# Side-chain changes at the interface of a minibinder

The target was a bacterial polysaccharide export protein N-terminal domain-containing protein, possibly represented by a single domain.

Target sequence: MSATALELGEIVQVEVRDAAGVVTDFSHDYAVDASRLLRIPSLNMILAEGKPLTPDLRAEIENRFMTDGILTTVTVNLGIRGDRVDLENTIQPGDKLFVRMLNPDGTIDASSGSFPVDASGSINMPFLGGVLVRDNRFFEAEHQIEQGLLDAQIFTQPLVNVTRVELF

Starting binder sequence: MMKLEELREMIQAIIDDDEPDLEEIYEALYQLERFSRKNKPEDYDREEYNEVFEMLKEIAEENDIELPFSPNFIPVQ

Structure prediction before any mutation:
């Protein structure tokens, strides 16, 4: 078993299979975020920083899916993608952000999309209107959008992922 | 699933610990976040929830933990 501990910004490939062995929509690449967590839809809070990829971590994730009643039987496989997220990167006017909103079942909500950051430092989002994001780290913008969705009672358990769209 | 009183006791034990480890703090964060997801706001004492959240927030700040969730607070209308 690997002795190498997960570090902030590392991208963990998470595969979640149901009882029939079908890869579920919970399966995504997740970064170890600034809070040291893998934020997996409905589970939200898997402490990952400082842990090696072991059967214990896999079992923890599996147990949370079952204990929370999200899946009745589940198989989790974990891998490392060799690249990292720069957690100190900040949002600036002129950026184009892809905002991915994950439903509790892991599917991508239709409100997800690309939003330019205007000169005032804001994005214009459906239902929320202007959201000031300049100078935020990406995870700060994610939390701000999540809080807005909660306050507006649009989502009950929003999980938001924000990345910069790289224009070619 | 832990009740709010049990969460307060868990958090108080962390406060009373001279050297709480990171796993204990994150377990408390997880249990409080799970509590807020699994219970409707009208079904628990929101003032007590806010007190417990503030206790845990202070622990997180003392240990350089970026708080991973916002309080599940809905203002009284």
């Amino acid at each position: 078993m690997s002795a190498t501990a997960l570090e902030l910004g590392e991208i963990v490939q998470v595969e979640v299979r149901d009882a029939a062995g079908v890869v579920t929509d919970f399966s995504h690449d997740y970064a170890v975020d600034a809070s040291r967590l893998l934020r997996i839809p409905s589970l939200n809070m898997i402490l990952a920083e400082g842990k090696p990829l072991t059967p214990d971590l896999r079992a923890e994730i599996e147990n949370r899916f079952m204990t929370d009643g999200i899946l009745t039987t589940v198989t989790v496989n974990l891998g490392i993608r060799g690249d990292r997220v720069d957690l100190e990167n900040t949002i600036q006017p002129g950026d184009k952000l892809f905002v991915r909103m994950l439903n509790p079942d892991g599917t991508i909500d239709a409100s997800s999309g690309s939003f330019p950051v205007d000169a005032s430092g804001s994005i214009n989002m459906p239902f929320l209107g202007g959201v000031l994001v300049r100078d935020n780290r990406f995870f700060e913008a994610e939390h701000q959008i999540e809080q807005g969705l909660l306050d507006a009672q649009i989502f009950t358990q929003p999980l938001v992922n924000v990345t910069r769209v790289e224009l070619f | 699933m832990m009740k709010l009183e049990e969460l307060r006791e868990m958090i108080q034990a962390i406060i009373d610990d001279d050297e709480p480890d990171l796993e204990e703090i994150y377990e408390a964060l997880y249990q409080l976040e799970r509590f807020s997801r699994k219970n409707k706001p009208e079904d628990y004492d929101r003032e007590e929830y806010n007190e417990v959240f503030e206790m845990l927030k202070e622990i997180a700040e003392e240990n350089d933990i970026e708080l991973p969730f916002s309080p599940n607070f809905i203002p009284v209308q």

All structures and outcomes here were computed rather than measured, and real binding may differ.

## The binder's loop and second helix

Trial 1 made the change D64→Y in the binder's loop, where the aspartate only grazed target R36. With this change, the predicted complex seemed about as tightly bound, and the starting sequence remained the working design. The tyrosine also just brushed R36, suggesting that its ring found little to pack against.

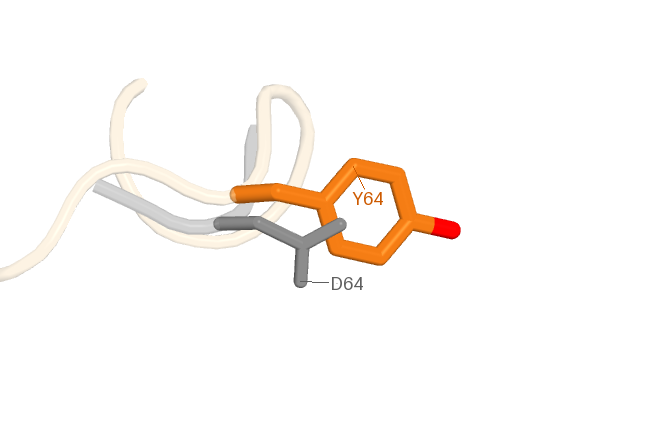
D64→Y, with no target residue near enough to draw; close-ups show old side chains in gray, new ones in orange and target residues in blue. In every panel, a dashed line is a polar contact in that particular model; a bond that most other predictions lack is treated as absent in the text.

Trial 2 combined Y30→D in helix 2 with V76→A in the loop. Y30 had rested against target M45 and R64, while V76 had no lasting contact. The variant showed essentially unchanged predicted binding and was not kept. In a shifted pose, D30 retained M45, hydrogen-bonded to target N44 and formed a salt bridge with R64. Like charges drew together elsewhere, possibly offsetting these gains.

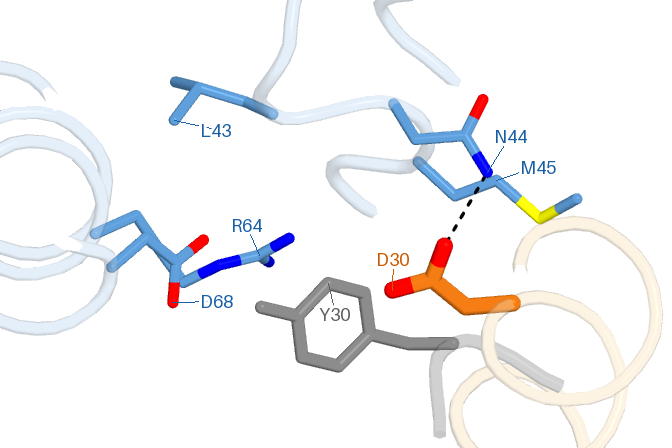
Y30→D with target L43, N44, M45, R64 and D68.

Trial 3 paired R37→L in helix 2 with I65→W in the loop. R37 had hydrogen-bonded to the target's S42 backbone, paired with its D68 and lain against its Q157; I65 had skimmed target R36. There was reason to expect weaker binding, and the pair was discarded. No reliable pose emerged. Leucine cannot replace arginine's polar bonds, although the bulky tryptophan may also have contributed.

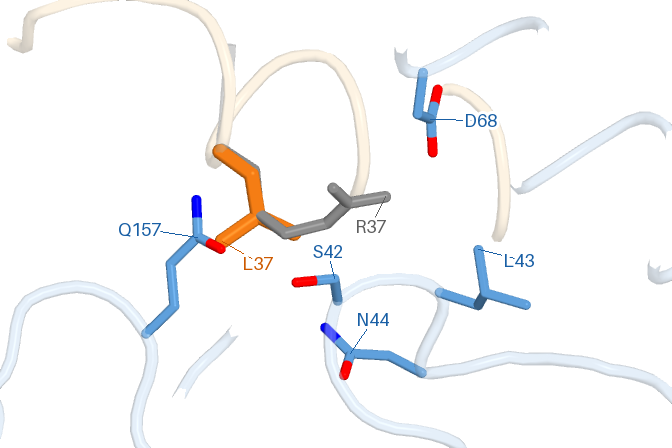
R37→L overlaid on the earlier pose, with target S42, L43, N44, D68 and Q157.

Trial 4 introduced K38→A in helix 2 and N72→P in the loop. K38 had lain against target D68 and hydrogen-bonded to its backbone, whereas N72 had no steady partner. In the model, the binder appeared no better or worse at binding, so neither change was retained. Neither new residue engaged the target, which suggested that the lysine's contacts were dispensable.

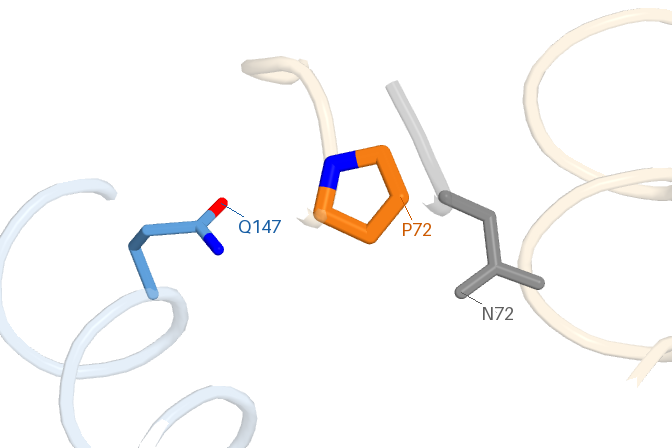
N72→P with target Q147.

## Contacts with target S35 to M45

Trial 5 made E33→T and R37→S in helix 2. E33 had hydrogen-bonded to target N44 and packed against N44 and M45; R37 had reached target S42, D68 and Q157. The predicted consequence was weakened binding, and the variant was dropped. Its placement was uncertain, but these short, neutral side chains plausibly lacked the reach and charge of the originals.

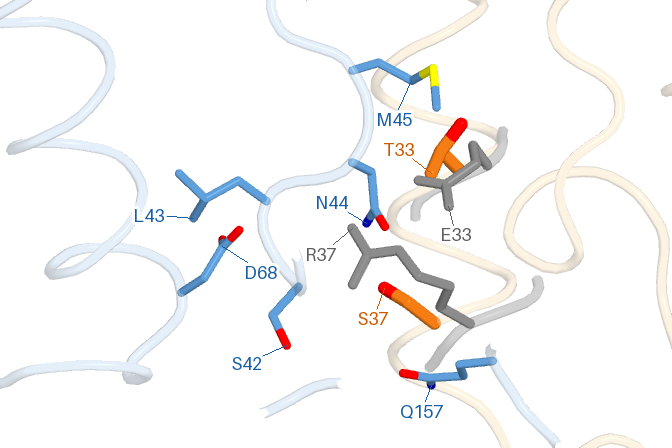
R37→S and E33→T with target S42, N44, M45, D68 and Q157.

Trial 6 joined R37→F, at the same polar site, to E66→Y. In the loop, E66 had packed against target A34 and S35, hydrogen-bonded to S35 through its backbone and formed a salt bridge with target R137. With both changes, the modelled complex seemed far more loosely bound, and they were rejected. No dependable pose was found. Aromatic rings could supply neither salt bridge, though the two effects could not be separated.

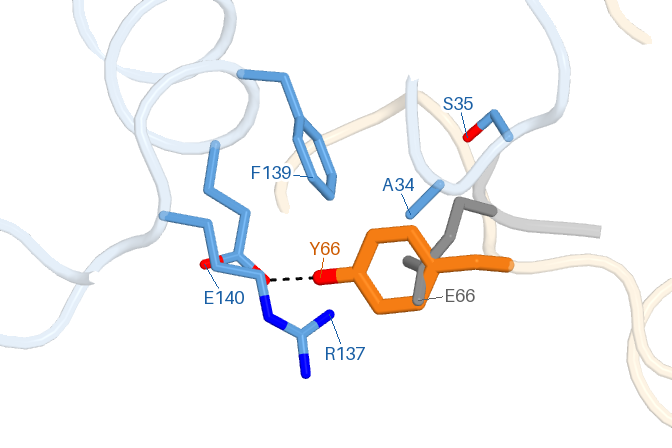
E66→Y with target A34, S35, R137, F139 and E140.

Trial 7 applied L22→A and E27→L to helix 2, where L22 had leaned on target R36 and E27 had lightly touched target R64. The variant showed reduced predicted binding and was set aside. It had no trustworthy pose; lost leucine packing or the removal of an acid near arginine might have been responsible.

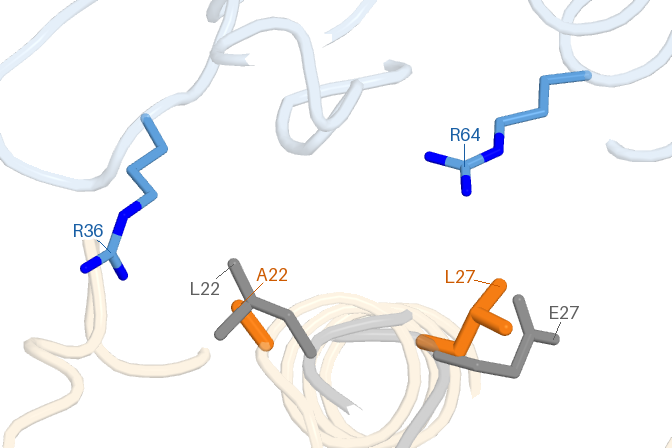
E27→L and L22→A overlaid on the earlier pose, with target R36 and R64.

Trial 8 combined Y30→S with D64→Q, replacing the ring against target M45 and R64 and the acid beside target R36. Binding was expected to be weaker, and the working design stood. Both new residues made only glancing contact. Serine probably offered neither tyrosine's packing nor aspartate's charge, although its effect was not isolated.

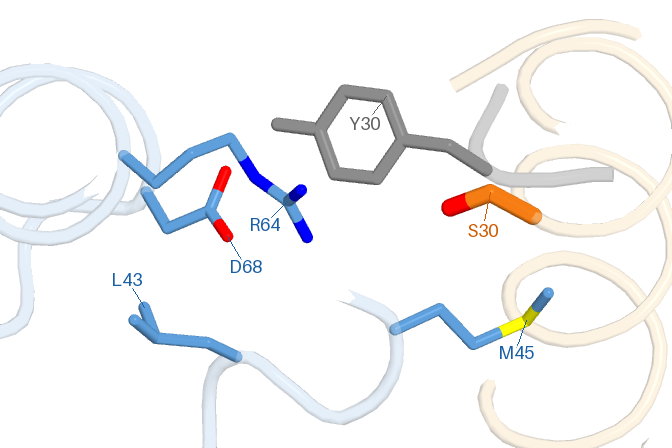
Y30→S with target L43, M45, R64 and D68.

## The binder's C-terminal loop and helical face

Trial 9 made N72→P and F73→R at loop positions lacking steady target contacts. In the model, the binder appeared better at binding, and this variant became the working design. P72 stayed unengaged, while R73 formed a salt bridge with D151 on a target helix. That pairing was the likeliest explanation, although arginine was not tested without the proline.

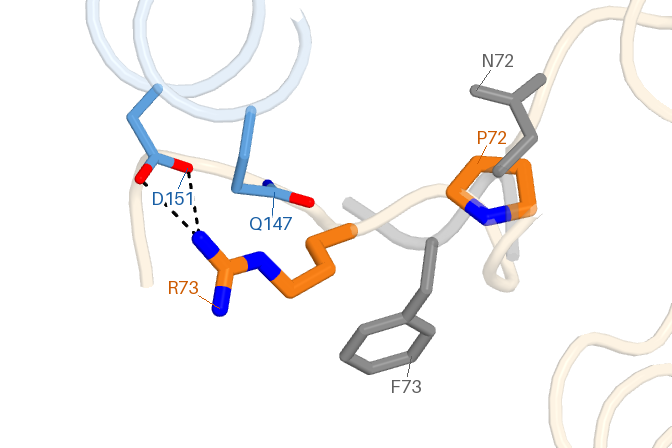
F73→R and N72→P with target Q147 and D151.

Trial 10 introduced Y26→W and D64→W. In helix 2, Y26 had packed against target S35, R36, L37 and L47, hydrogen-bonding to R36 and the S35 backbone; D64 had brushed R36. The computed consequence was greatly weakened binding, and the pair was rejected. W26 lay against target L37, M45 and L47 without those hydrogen bonds, W64 had no stable contact, and binder E66 lost its packing and salt bridge. A larger ring without the hydroxyl may have fitted this site poorly.

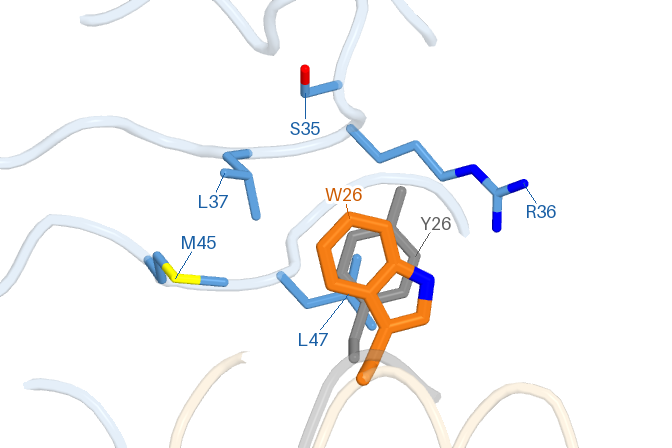
Y26→W with target S35, R36, L37, M45 and L47.

Trial 11 paired R34→F in helix 2 with I65→V. R34 had formed a salt bridge with target D68, and I65 had scarcely met target R36. With these changes, the predicted complex seemed much more loosely bound, and neither was kept. No pose was reliable. Losing the arginine's charge seemed a likelier cause than trimming the isoleucine, but this remained an inference.

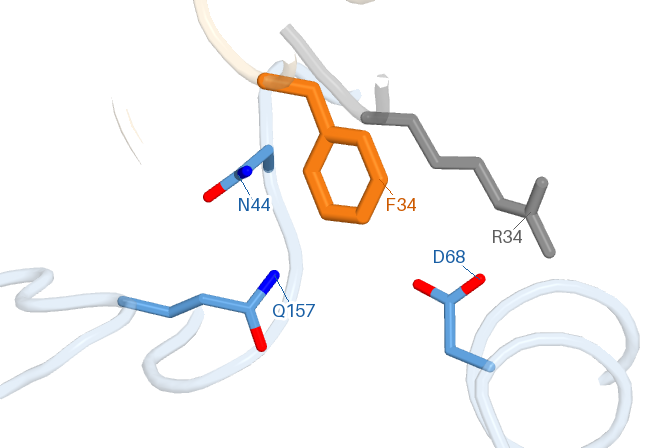
R34→F with target N44, D68 and Q157.

Trial 12 combined L22→A with E33→D. L22 now only grazed target R36, while E33 still engaged target N44 and M45. The variant showed sharply reduced predicted binding and was discarded, again without a credible pose. Aspartate kept the charge but may have been too short. Alternatively, alanine, also present in trial 7, may have loosened the binder's own packing.

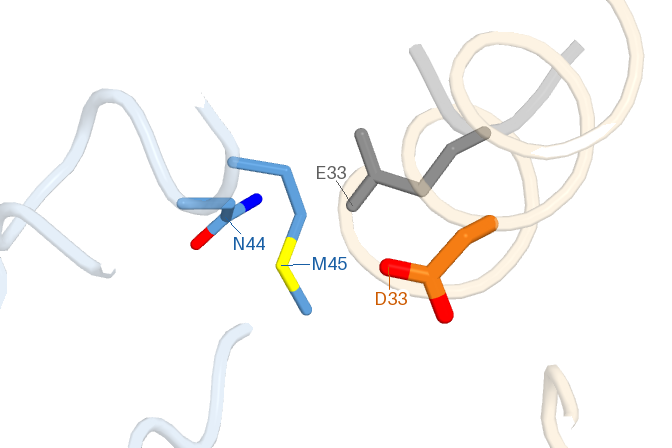
E33→D with target N44 and M45.

## The surface around target M45 and Q157

Trial 13 made Y30→D and D64→E, where the old residues had packed against target M45 and R64 and skimmed target R36, respectively. There was reason to expect stronger binding, and both changes entered the working design. D30 contacted N44, M45 and R64 as in trial 2, and the E64 backbone hydrogen-bonded to R36. Binder E33 gained a salt bridge with target R39, although it also approached the like-charged target E146. Since Y30→D had brought no predicted gain alongside V76→A, the benefit may have depended on E64 or the changes from trial 9.

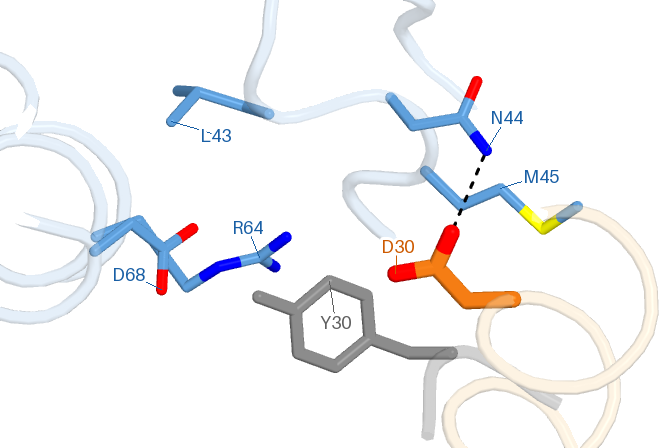
Y30→D with target L43, N44, M45, R64 and D68.

Trial 14 changed only F69→L, a loop residue that had packed against target M45. In the model, the binder appeared far worse at binding, so phenylalanine was retained. The variant could not be placed reliably. Because leucine is also hydrophobic, the ring's size and flat shape probably mattered.

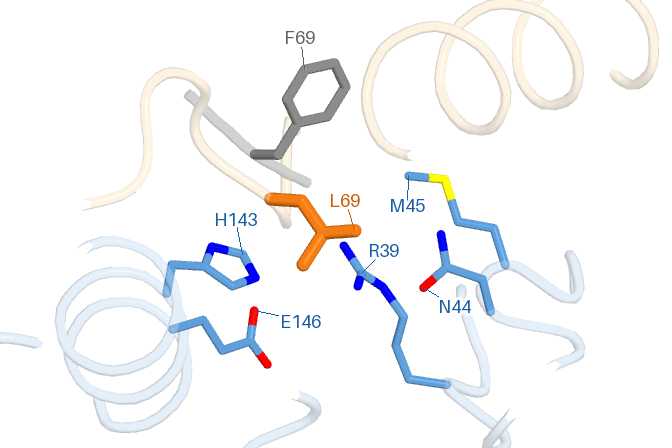
F69→L overlaid on the earlier pose, with target R39, N44, M45, H143 and E146.

Trial 15 combined Y26→W with L67→N in the loop. Y26 had contacted target S35, L37 and L47, still bonding to the S35 backbone; L67 had lightly touched target S35 and H143. The predicted consequence was severely weakened binding, and the pair was dropped. No convincing pose remained. The result echoed trial 10, again implicating tryptophan, although the polar asparagine may have shared responsibility.

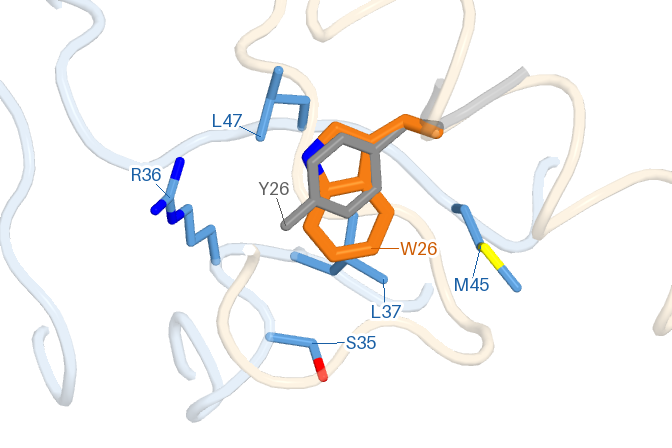
Y26→W overlaid on the earlier pose, with target S35, R36, L37, M45 and L47.

Trial 16 made K38→A alone, at a lysine that now merely brushed target Q157. With this change, the modelled complex seemed more tightly bound, and it became the working design. A38 had no steady contact, but binder R37 gained packing against target P158, and binder E66 no longer sat close to the like-charged target E140. Removing the lysine may have let its neighbor settle, a benefit not evident in trial 4.

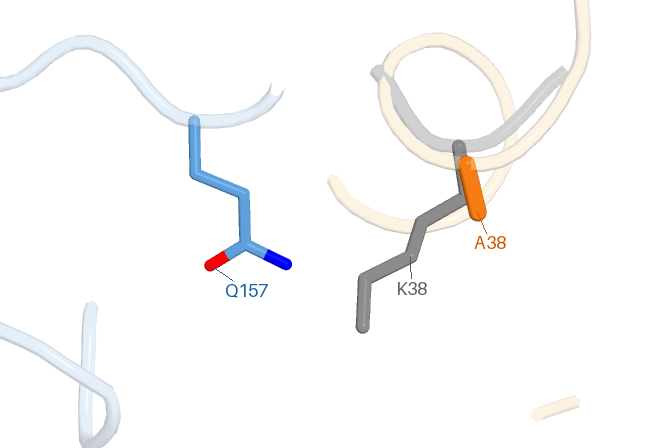
K38→A with target Q157.

## What the predictions favored

The best design carried Y30→D, K38→A, D64→E, N72→P and F73→R. It had a confidently modelled interface and far better predicted binding than the start.

Final binder sequence: MMKLEELREMIQAIIDDDEPDLEEIYEALDQLERFSRANKPEDYDREEYNEVFEMLKEIAEENEIELPFSPPRIPVQ

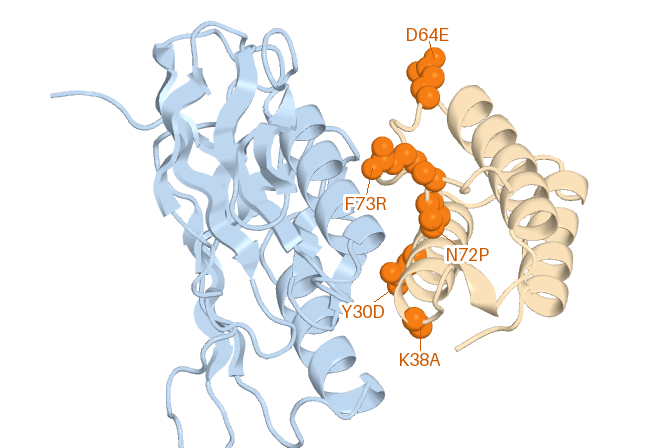
The final complex, with the target in pale blue, the binder in pale orange and changed side chains as orange spheres.

The predictions favored hydrophobic cover over target L37, M45 and L47, supplied by binder Y26, L29, P68 and F69. Position 69 preferred phenylalanine to leucine, and position 26 apparently suited tyrosine, whose hydroxyl could reach the target's S35 backbone.

Around this patch, they favored long, charged binder side chains: E23 against target K51, E33 against R39 and N44, E66 against R137, and R73 against D151. In the final model, binder R34 bonded to the target backbone at S42 and L43, and binder R37 paired with target E146. Aspartate at binder position 30, glutamate at 64 and a small residue at 38 suited that setting.

The changes to avoid were leucine at 69 and, less certainly because they were tested in pairs, tryptophan at 26, alanine at 22, serine at 30, shorter residues at 33 and uncharged replacements at 34, 37 or 66.